Researcher: The target is a YlxR domain-containing protein from an Alphaproteobacteria bacterium, possibly just one domain of it, and the binder is a 65-residue minibinder.

Target sequence: MTKELETRKCVISGEVLNKENLLRFVTLRDGTMLPDFNKKIDGRGFYVSNSKKLLQSLVEKHPFNKILHKKVEYAPNMPEIVEGILTKKGLDALNLARKAGDLVLGFEKVKELIIKGRAAFVIEATDAGADGRQKIAELSADLEKFTLYDTETLSTAFDRENTVYLAVKKGKMSDMVRLALKRYQTFLDI

Starting binder: FFTKLLKRAYEEFKKAKNKKERRASFKEAKFIINLAPDYYGGGSEDAKEIKKMAKEILKKMKEAQ

The two are predicted to dock like this:
Amino acid sequence: MTKELETRKCVISGEVLNKENLLRFVTLRDGTMLPDFNKKIDGRGFYVSNSKKLLQSLVEKHPFNKILHKKVEYAPNMPEIVEGILTKKGLDALNLARKAGDLVLGFEKVKELIIKGRAAFVIEATDAGADGRQKIAELSADLEKFTLYDTETLSTAFDRENTVYLAVKKGKMSDMVRLALKRYQTFLDI
Amino acid sequence: FFTKLLKRAYEEFKKAKNKKERRASFKEAKFIINLAPDYYGGGSEDAKEIKKMAKEILKKMKEAQ
């Protein structure tokens, strides 16, 4: 049995993509365009490719009136609004994993988890030191690694100083966390 | 932006001519209220103002239902 991926068409490019590579928006009754990533507004939404660069280009061109056949209003900082939501969703997913006991924090605990073969993937701060990056790269050559947040952001999110390395354990939480982090990674085009 | 948007949703709720329009305006107001924390984060002055206004507007909308 072939498992089909769920796809939608980007209204800007016309490209058909997996939904994980798209951002859902809705228009409110007054014409205001807002992100609706959790599908809280039933009825017709529309999809745009999950790309910061694309959204930034749309601020200048504002193509939605033509495409949606109505007057559309959106915040001038729409790309920053979307980035903020994706940033928070990634950190929230990591915190849920922590509460479930599926997150380890700190270089030595991450190293131990990798060596035991129990890490699903690793999170490394964007400002991690060269020595730590080299050591993790050697240990985790076969592991997925996300480099999305700086040390200050991670430390604040987990209320723990110098949070540079984390890992998510193999298990039930890892798929949910990976999806949130990949969505933000794809948005940033890295 | 969210302050302006929330005020407009509340005015639409107050102007609603029938139950269908009132429910639609209420649903949109709740959507806006729930979205704003994702944008501003918990500690900014904008987030505090929106949270305060959201509590008052939701209270008034629930009392009117």

What is the site like?

Modeller: Target strands bearing V26, L28, T32, L34 and P35 lie among loops with charged residues, including R29, D30, K40 and R44. A helix contributes I81, I85 and K89. The binder approaches mainly with its two helices. Every structure and binding effect here is predicted by computation rather than measured.

Researcher: Each step edits the parent, the best design so far. How does L5F/K27M/F31Y/L35M bind compared with the start?

Modeller: It is predicted to bind more weakly. In the parent, binder L5, F31 and L35 all lie against target L34, and K27 against target I41. The variant has no reliable placement, so crowding around L34 is only a guess.

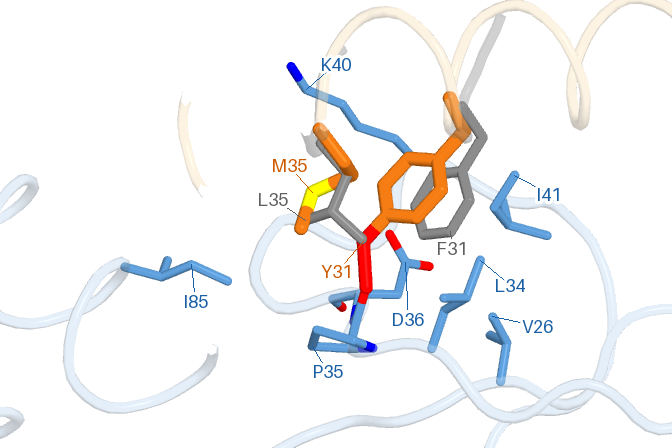
F31Y and L35M near target L34, P35 and I41, with old side chains gray, new ones orange and target residues blue. These views use one predicted model apiece and draw its polar contacts as dashes; some don't hold up in repeat predictions, and the text doesn't count them.

Researcher: How does E28D/L35F/P37A/Y39P affect the thermodynamic favourability of binding?

Modeller: It is essentially unaffected in the prediction. In helix 2, the shorter D28 keeps the hydrogen bond to the target's R29 backbone but moves its salt bridge from R29 to R44. Binder F35 gains target I81 and I85, while P39 loses I81. Gains and losses may cancel.

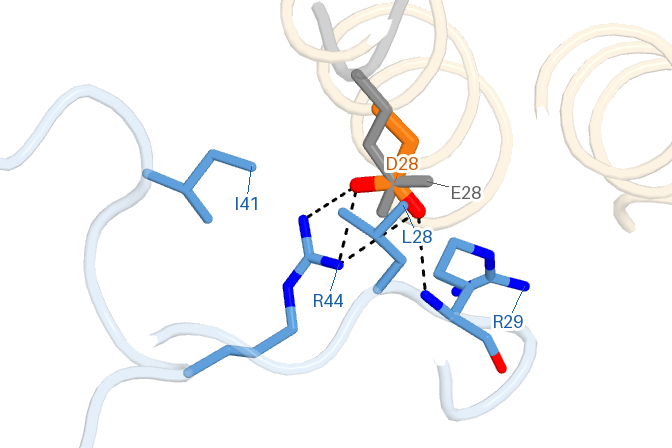
E28D beside target L28, R29 and R44.

Researcher: Is A24V/F31Y worth pursuing?

Modeller: No, it is expected to bind worse. Binder Y31 hydrogen-bonds to the target's P35 backbone but leaves V26, L28 and D36. V24 only grazes target R29, and binder E28 loses its hydrogen bond there. The new polar contact apparently cannot repay these losses.

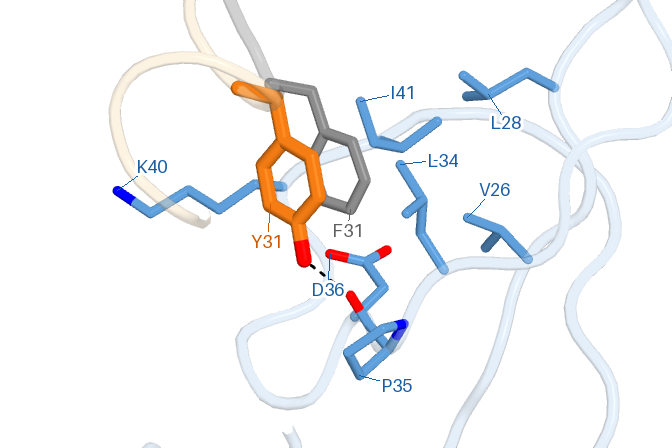
F31Y among target V26, L28, L34 and P35.

Researcher: How does E28D/D38E/G42K compare with the parent?

Modeller: It is predicted to bind more tightly, and becomes the parent. Binder D28 again pairs with target R44, and now binder E21 takes up R29, so both arginines have acidic partners. E38 only brushes the target helix, where D38 rested on I85, and K42 makes no lasting contact. The extra pairing may explain the gain, though no edit is isolated.

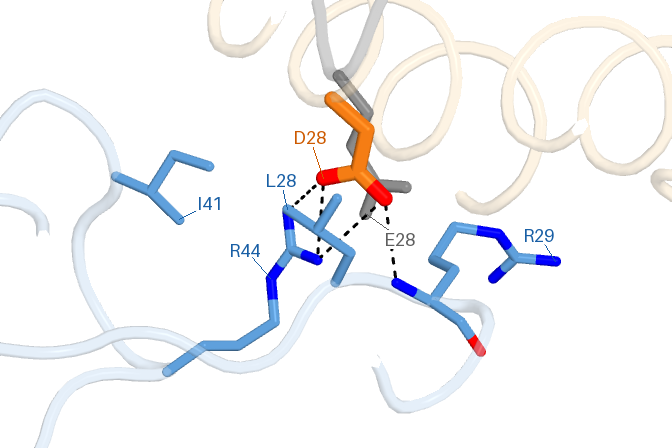
E28D with target R29 and R44.

Researcher: What does L5F/R8F/S25E/E38N do to favourability?

Modeller: It drops sharply in the prediction, with no dependable pose. The edits remove binder R8's salt bridges to target D30 and E73, replace the serine that hydrogen-bonds to R29, and enlarge L5 against T32 and L34. Any of these could hurt.

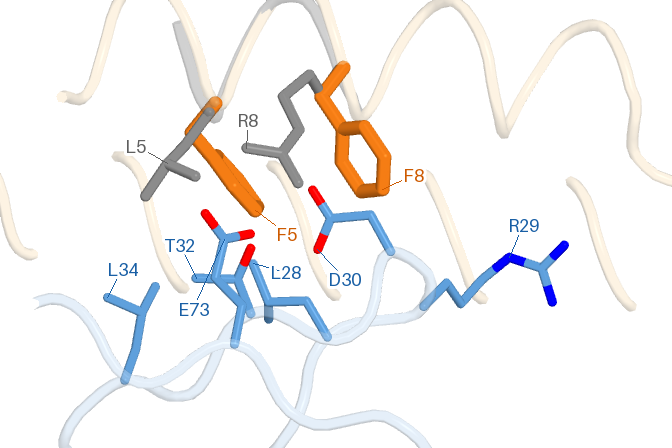
R8F and L5F near target D30, T32, L34 and E73, with the variant laid onto the earlier design's pose.

Researcher: Does F1L/L35P/E38L merit pursuing?

Modeller: No, its predicted binding is far worse, and its placement uncertain. In the parent, binder F1 covers target L34, A75 and I81, and L35 covers L34, P35 and I85. Proline probably disrupts helix 2 as well as shrinking that nonpolar contact.

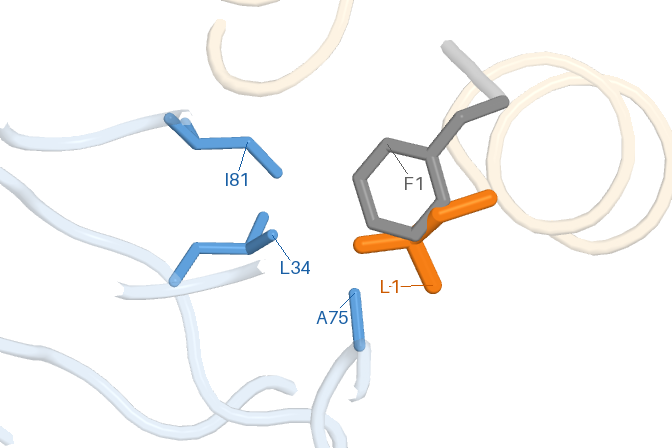
F1L near target L34, A75 and I81.

Researcher: How does E21D/A24K/L35F/Y40R bind?

Modeller: More weakly than the parent, by prediction. Binder D21 keeps the salt bridge to target R29, but K24 puts a positive charge beside that arginine. F35 trades target L34 for I81, which binder F1 loses, and R40 finds no partner. Repulsion or the altered packing could be responsible.

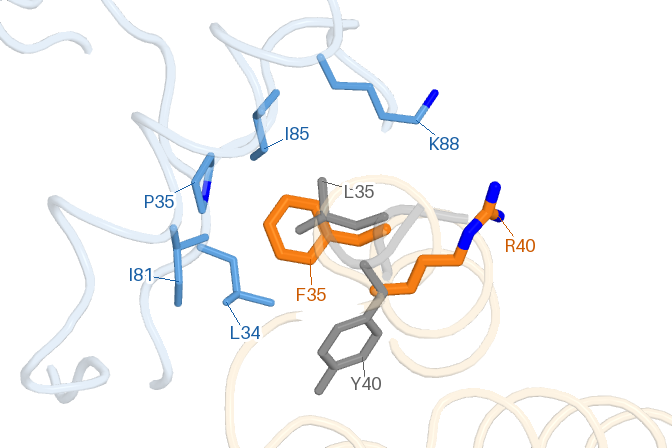
L35F and Y40R near target P35, I81, I85 and K88.

Researcher: And favourability with E21M/A24E/Y39L?

Modeller: The computed favourability goes down. Binder M21 still touches target R29 but cannot form a salt bridge, and E24 supplies no replacement. L39 adds target I85, while binder L35 loses it and F1 loses I81.

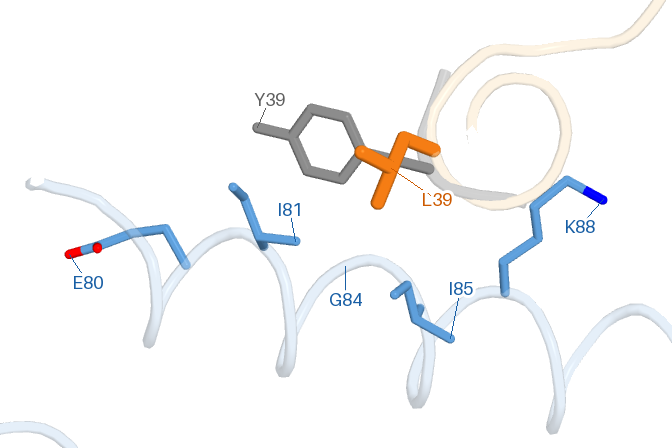
Y39L against target I81 and I85.

Researcher: Is K4R/P37R worth taking further?

Modeller: Yes, it is predicted to bind better, and both edits carry forward. Neither arginine holds a steady contact, and P37 only skimmed target K88, so direct contacts don't explain it. Removing proline may regularise helix 2: nearby, binder E38 gains a hydrogen bond to target N38, and Y39 reaches I85.

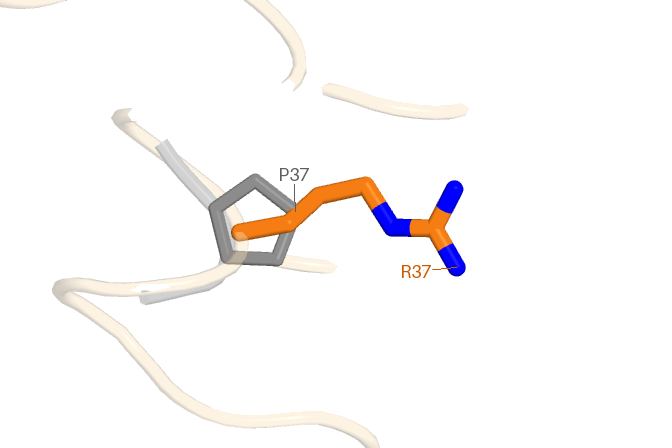
P37R, with no target residue close enough to draw.

Researcher: How does F1N/E12V/E21L compare?

Modeller: It is modelled to bind about as well as the parent, which stays. Binder N1 gives up the patch around target L34 and I81, and V12 and L21 drop their salt bridges to R29. Binder E38 gains one to target K89, which might compensate, but the contacts don't fully explain this tolerance.

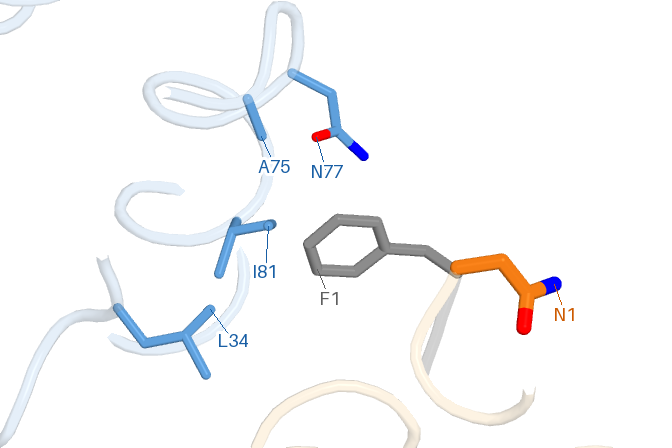
F1N near target L34, A75, N77 and I81.

Researcher: What happens to favourability with F1Q/L5I/F31Y/Y39N?

Modeller: It is predicted to fall steeply, and no trustworthy pose emerges. All four binder positions cover nonpolar target surface in the parent, around L34 or I81. Making three more polar while reshaping the fourth probably disturbs too much at once.

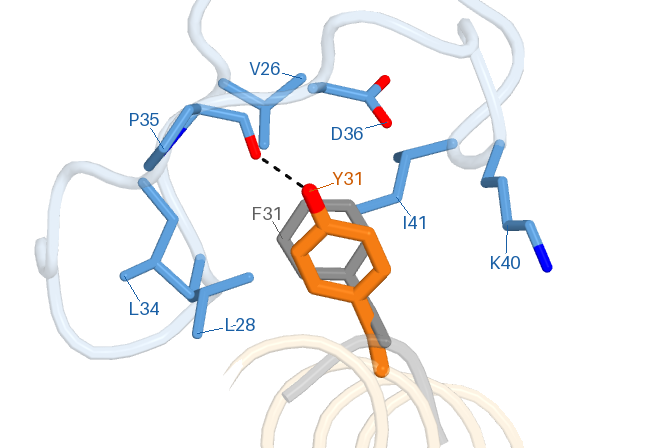
F31Y near target V26, L34, K40 and I41.

Researcher: Should F26I/F31L/Y39R/Y40G be pursued?

Modeller: Yes, its predicted binding is better, making it the new parent. Binder L31 keeps target D36 and I41 but releases V26, L34 and K40. R39 keeps G84 and I85, while I26 and G40 make no steady contact. Binder K27 now meets target I41, N34 meets K40, and E12 settles against R29. A smaller residue at 31 may let helix 2 seat better.

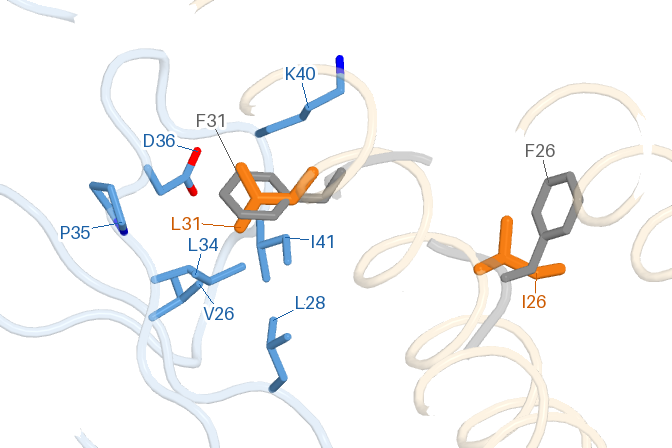
F31L and F26I, with target L34, D36 and I41.

Researcher: How does R8M/E21N/E38R bind relative to that parent?

Modeller: Far more weakly, in the prediction. Binder M8 loses the salt bridges to target D30 and E73, and N21 loses the one to R29. R38 puts a positive charge near target K89, formerly paired with E38. The charges match poorly across the site, which probably explains the drop.

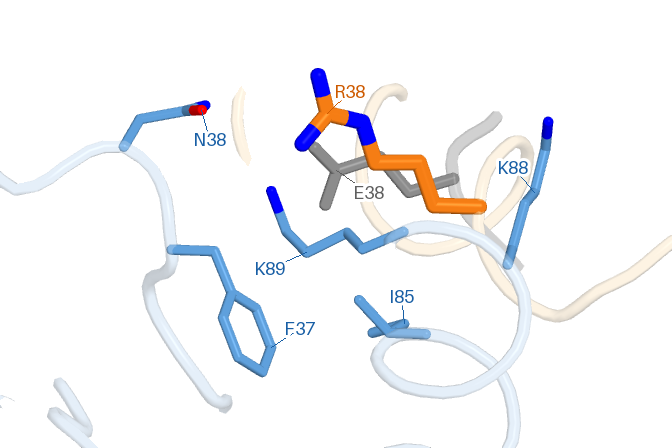
E38R near target N38, I85 and K89.

Researcher: How does favourability respond to F1M/E12M/L31F?

Modeller: It is predicted to go down. Binder F31 regains target V26, L28, L34 and K40, but binder N34 loses K40 and L35 loses F37. M12 gives up the salt bridge and backbone hydrogen bond to target R29, and M1 leaves L34.

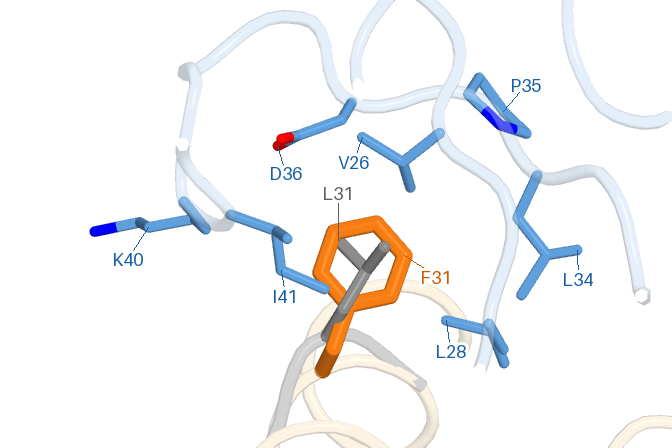
L31F among target V26, L28, L34 and K40.

Researcher: Is T3L/L31F/N34S a useful direction?

Modeller: No, it is expected to bind far worse. Binder F31 again spreads over the strands, S34 hydrogen-bonds to target K40, and L3 stays off the interface. Yet binder E12, E21 and D28, all unedited, each lose a polar link to target R29. The ring may shift the binder at that loop's expense.

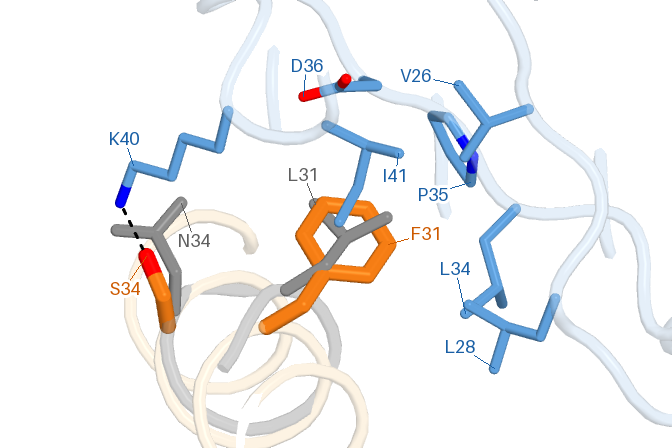
L31F and N34S near target L34, D36 and K40.

Researcher: How does F2L/D28E/L31N/K42R compare?

Modeller: It is predicted to bind much more weakly. Binder E28 pairs with target R29, giving up R44 and the backbone hydrogen bond. Polar N31 retains only target I41, L2 loses I81, and R42 has no partner. Binder R8 also loses target E73, so the damage looks widespread.

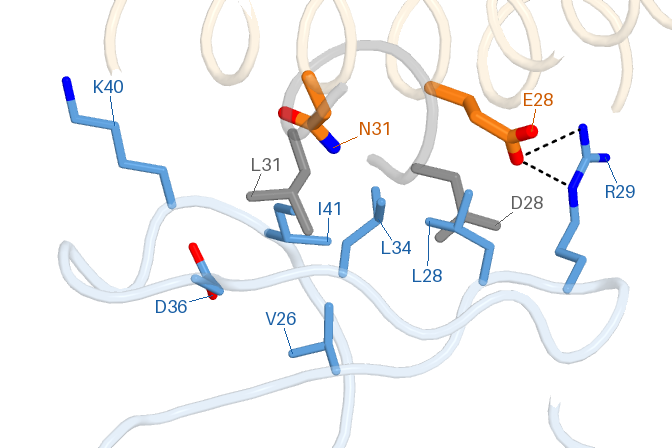
L31N and D28E near target R29, I41 and R44.

Researcher: What does L31F/R39Y do to favourability?

Modeller: The predicted favourability goes down. Binder F31 touches more of the target, and Y39 trades I85 for I81, but binder E12, N34 and L35 lose links to target R29, K40 and F37. Since I26 and G40 remain, L31, R39 or both appear to matter.

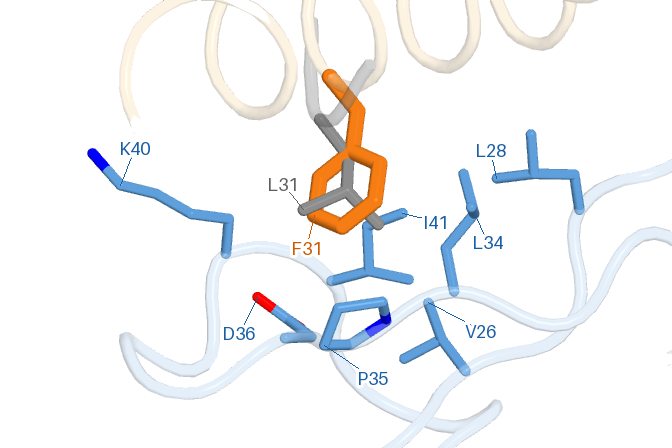
L31F among target V26, L34, K40 and I41.

Researcher: Which design is best overall?

Modeller: The one from step 12, carrying K4→R/F26→I/E28→D/F31→L/P37→R/D38→E/Y39→R/Y40→G/G42→K. It is predicted to bind far better than the start, with a confidently modelled interface.

Final binder: FFTRLLKRAYEEFKKAKNKKERRASIKDAKLIINLARERGGKGSEDAKEIKKMAKEILKKMKEAQ

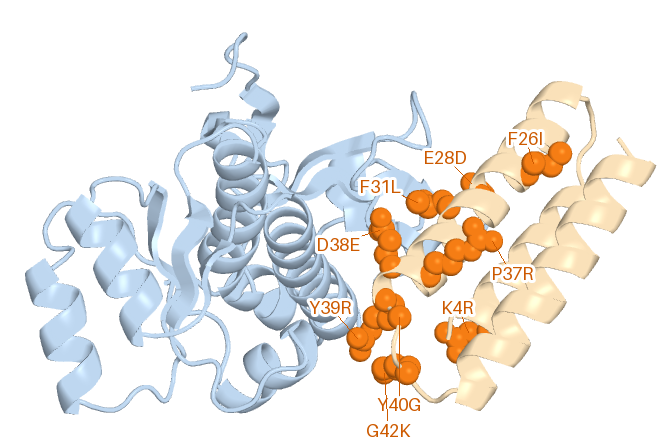
The final complex, with the target pale blue, the binder pale orange and side chains that differ from the start as orange spheres.

Researcher: What does this target want from a binder?

Modeller: The predictions favour matched charges around a modest nonpolar centre, though edits always come in groups, so single preferences are inferences. Binder R8 suits target D30 and E73, D28 suits R44 and the R29 backbone, and E38 suits N38 and K89. Acids at 12 and 21 complement target R29, although one variant loses both, along with F1, without a net predicted cost.

In the centre, the predictions favour leucine at binder 5, 31 and 35, covering target L34, I41 and I85, with R39 lying along the target helix and no proline at 37. They disfavour proline at 35, a positive charge facing target K89, and tyrosine or asparagine at 31. Phenylalanine at 31 touches more of the target than leucine, yet every variant restoring it has weaker predicted binding, so the side chain to seek is one that lets its neighbours keep their contacts.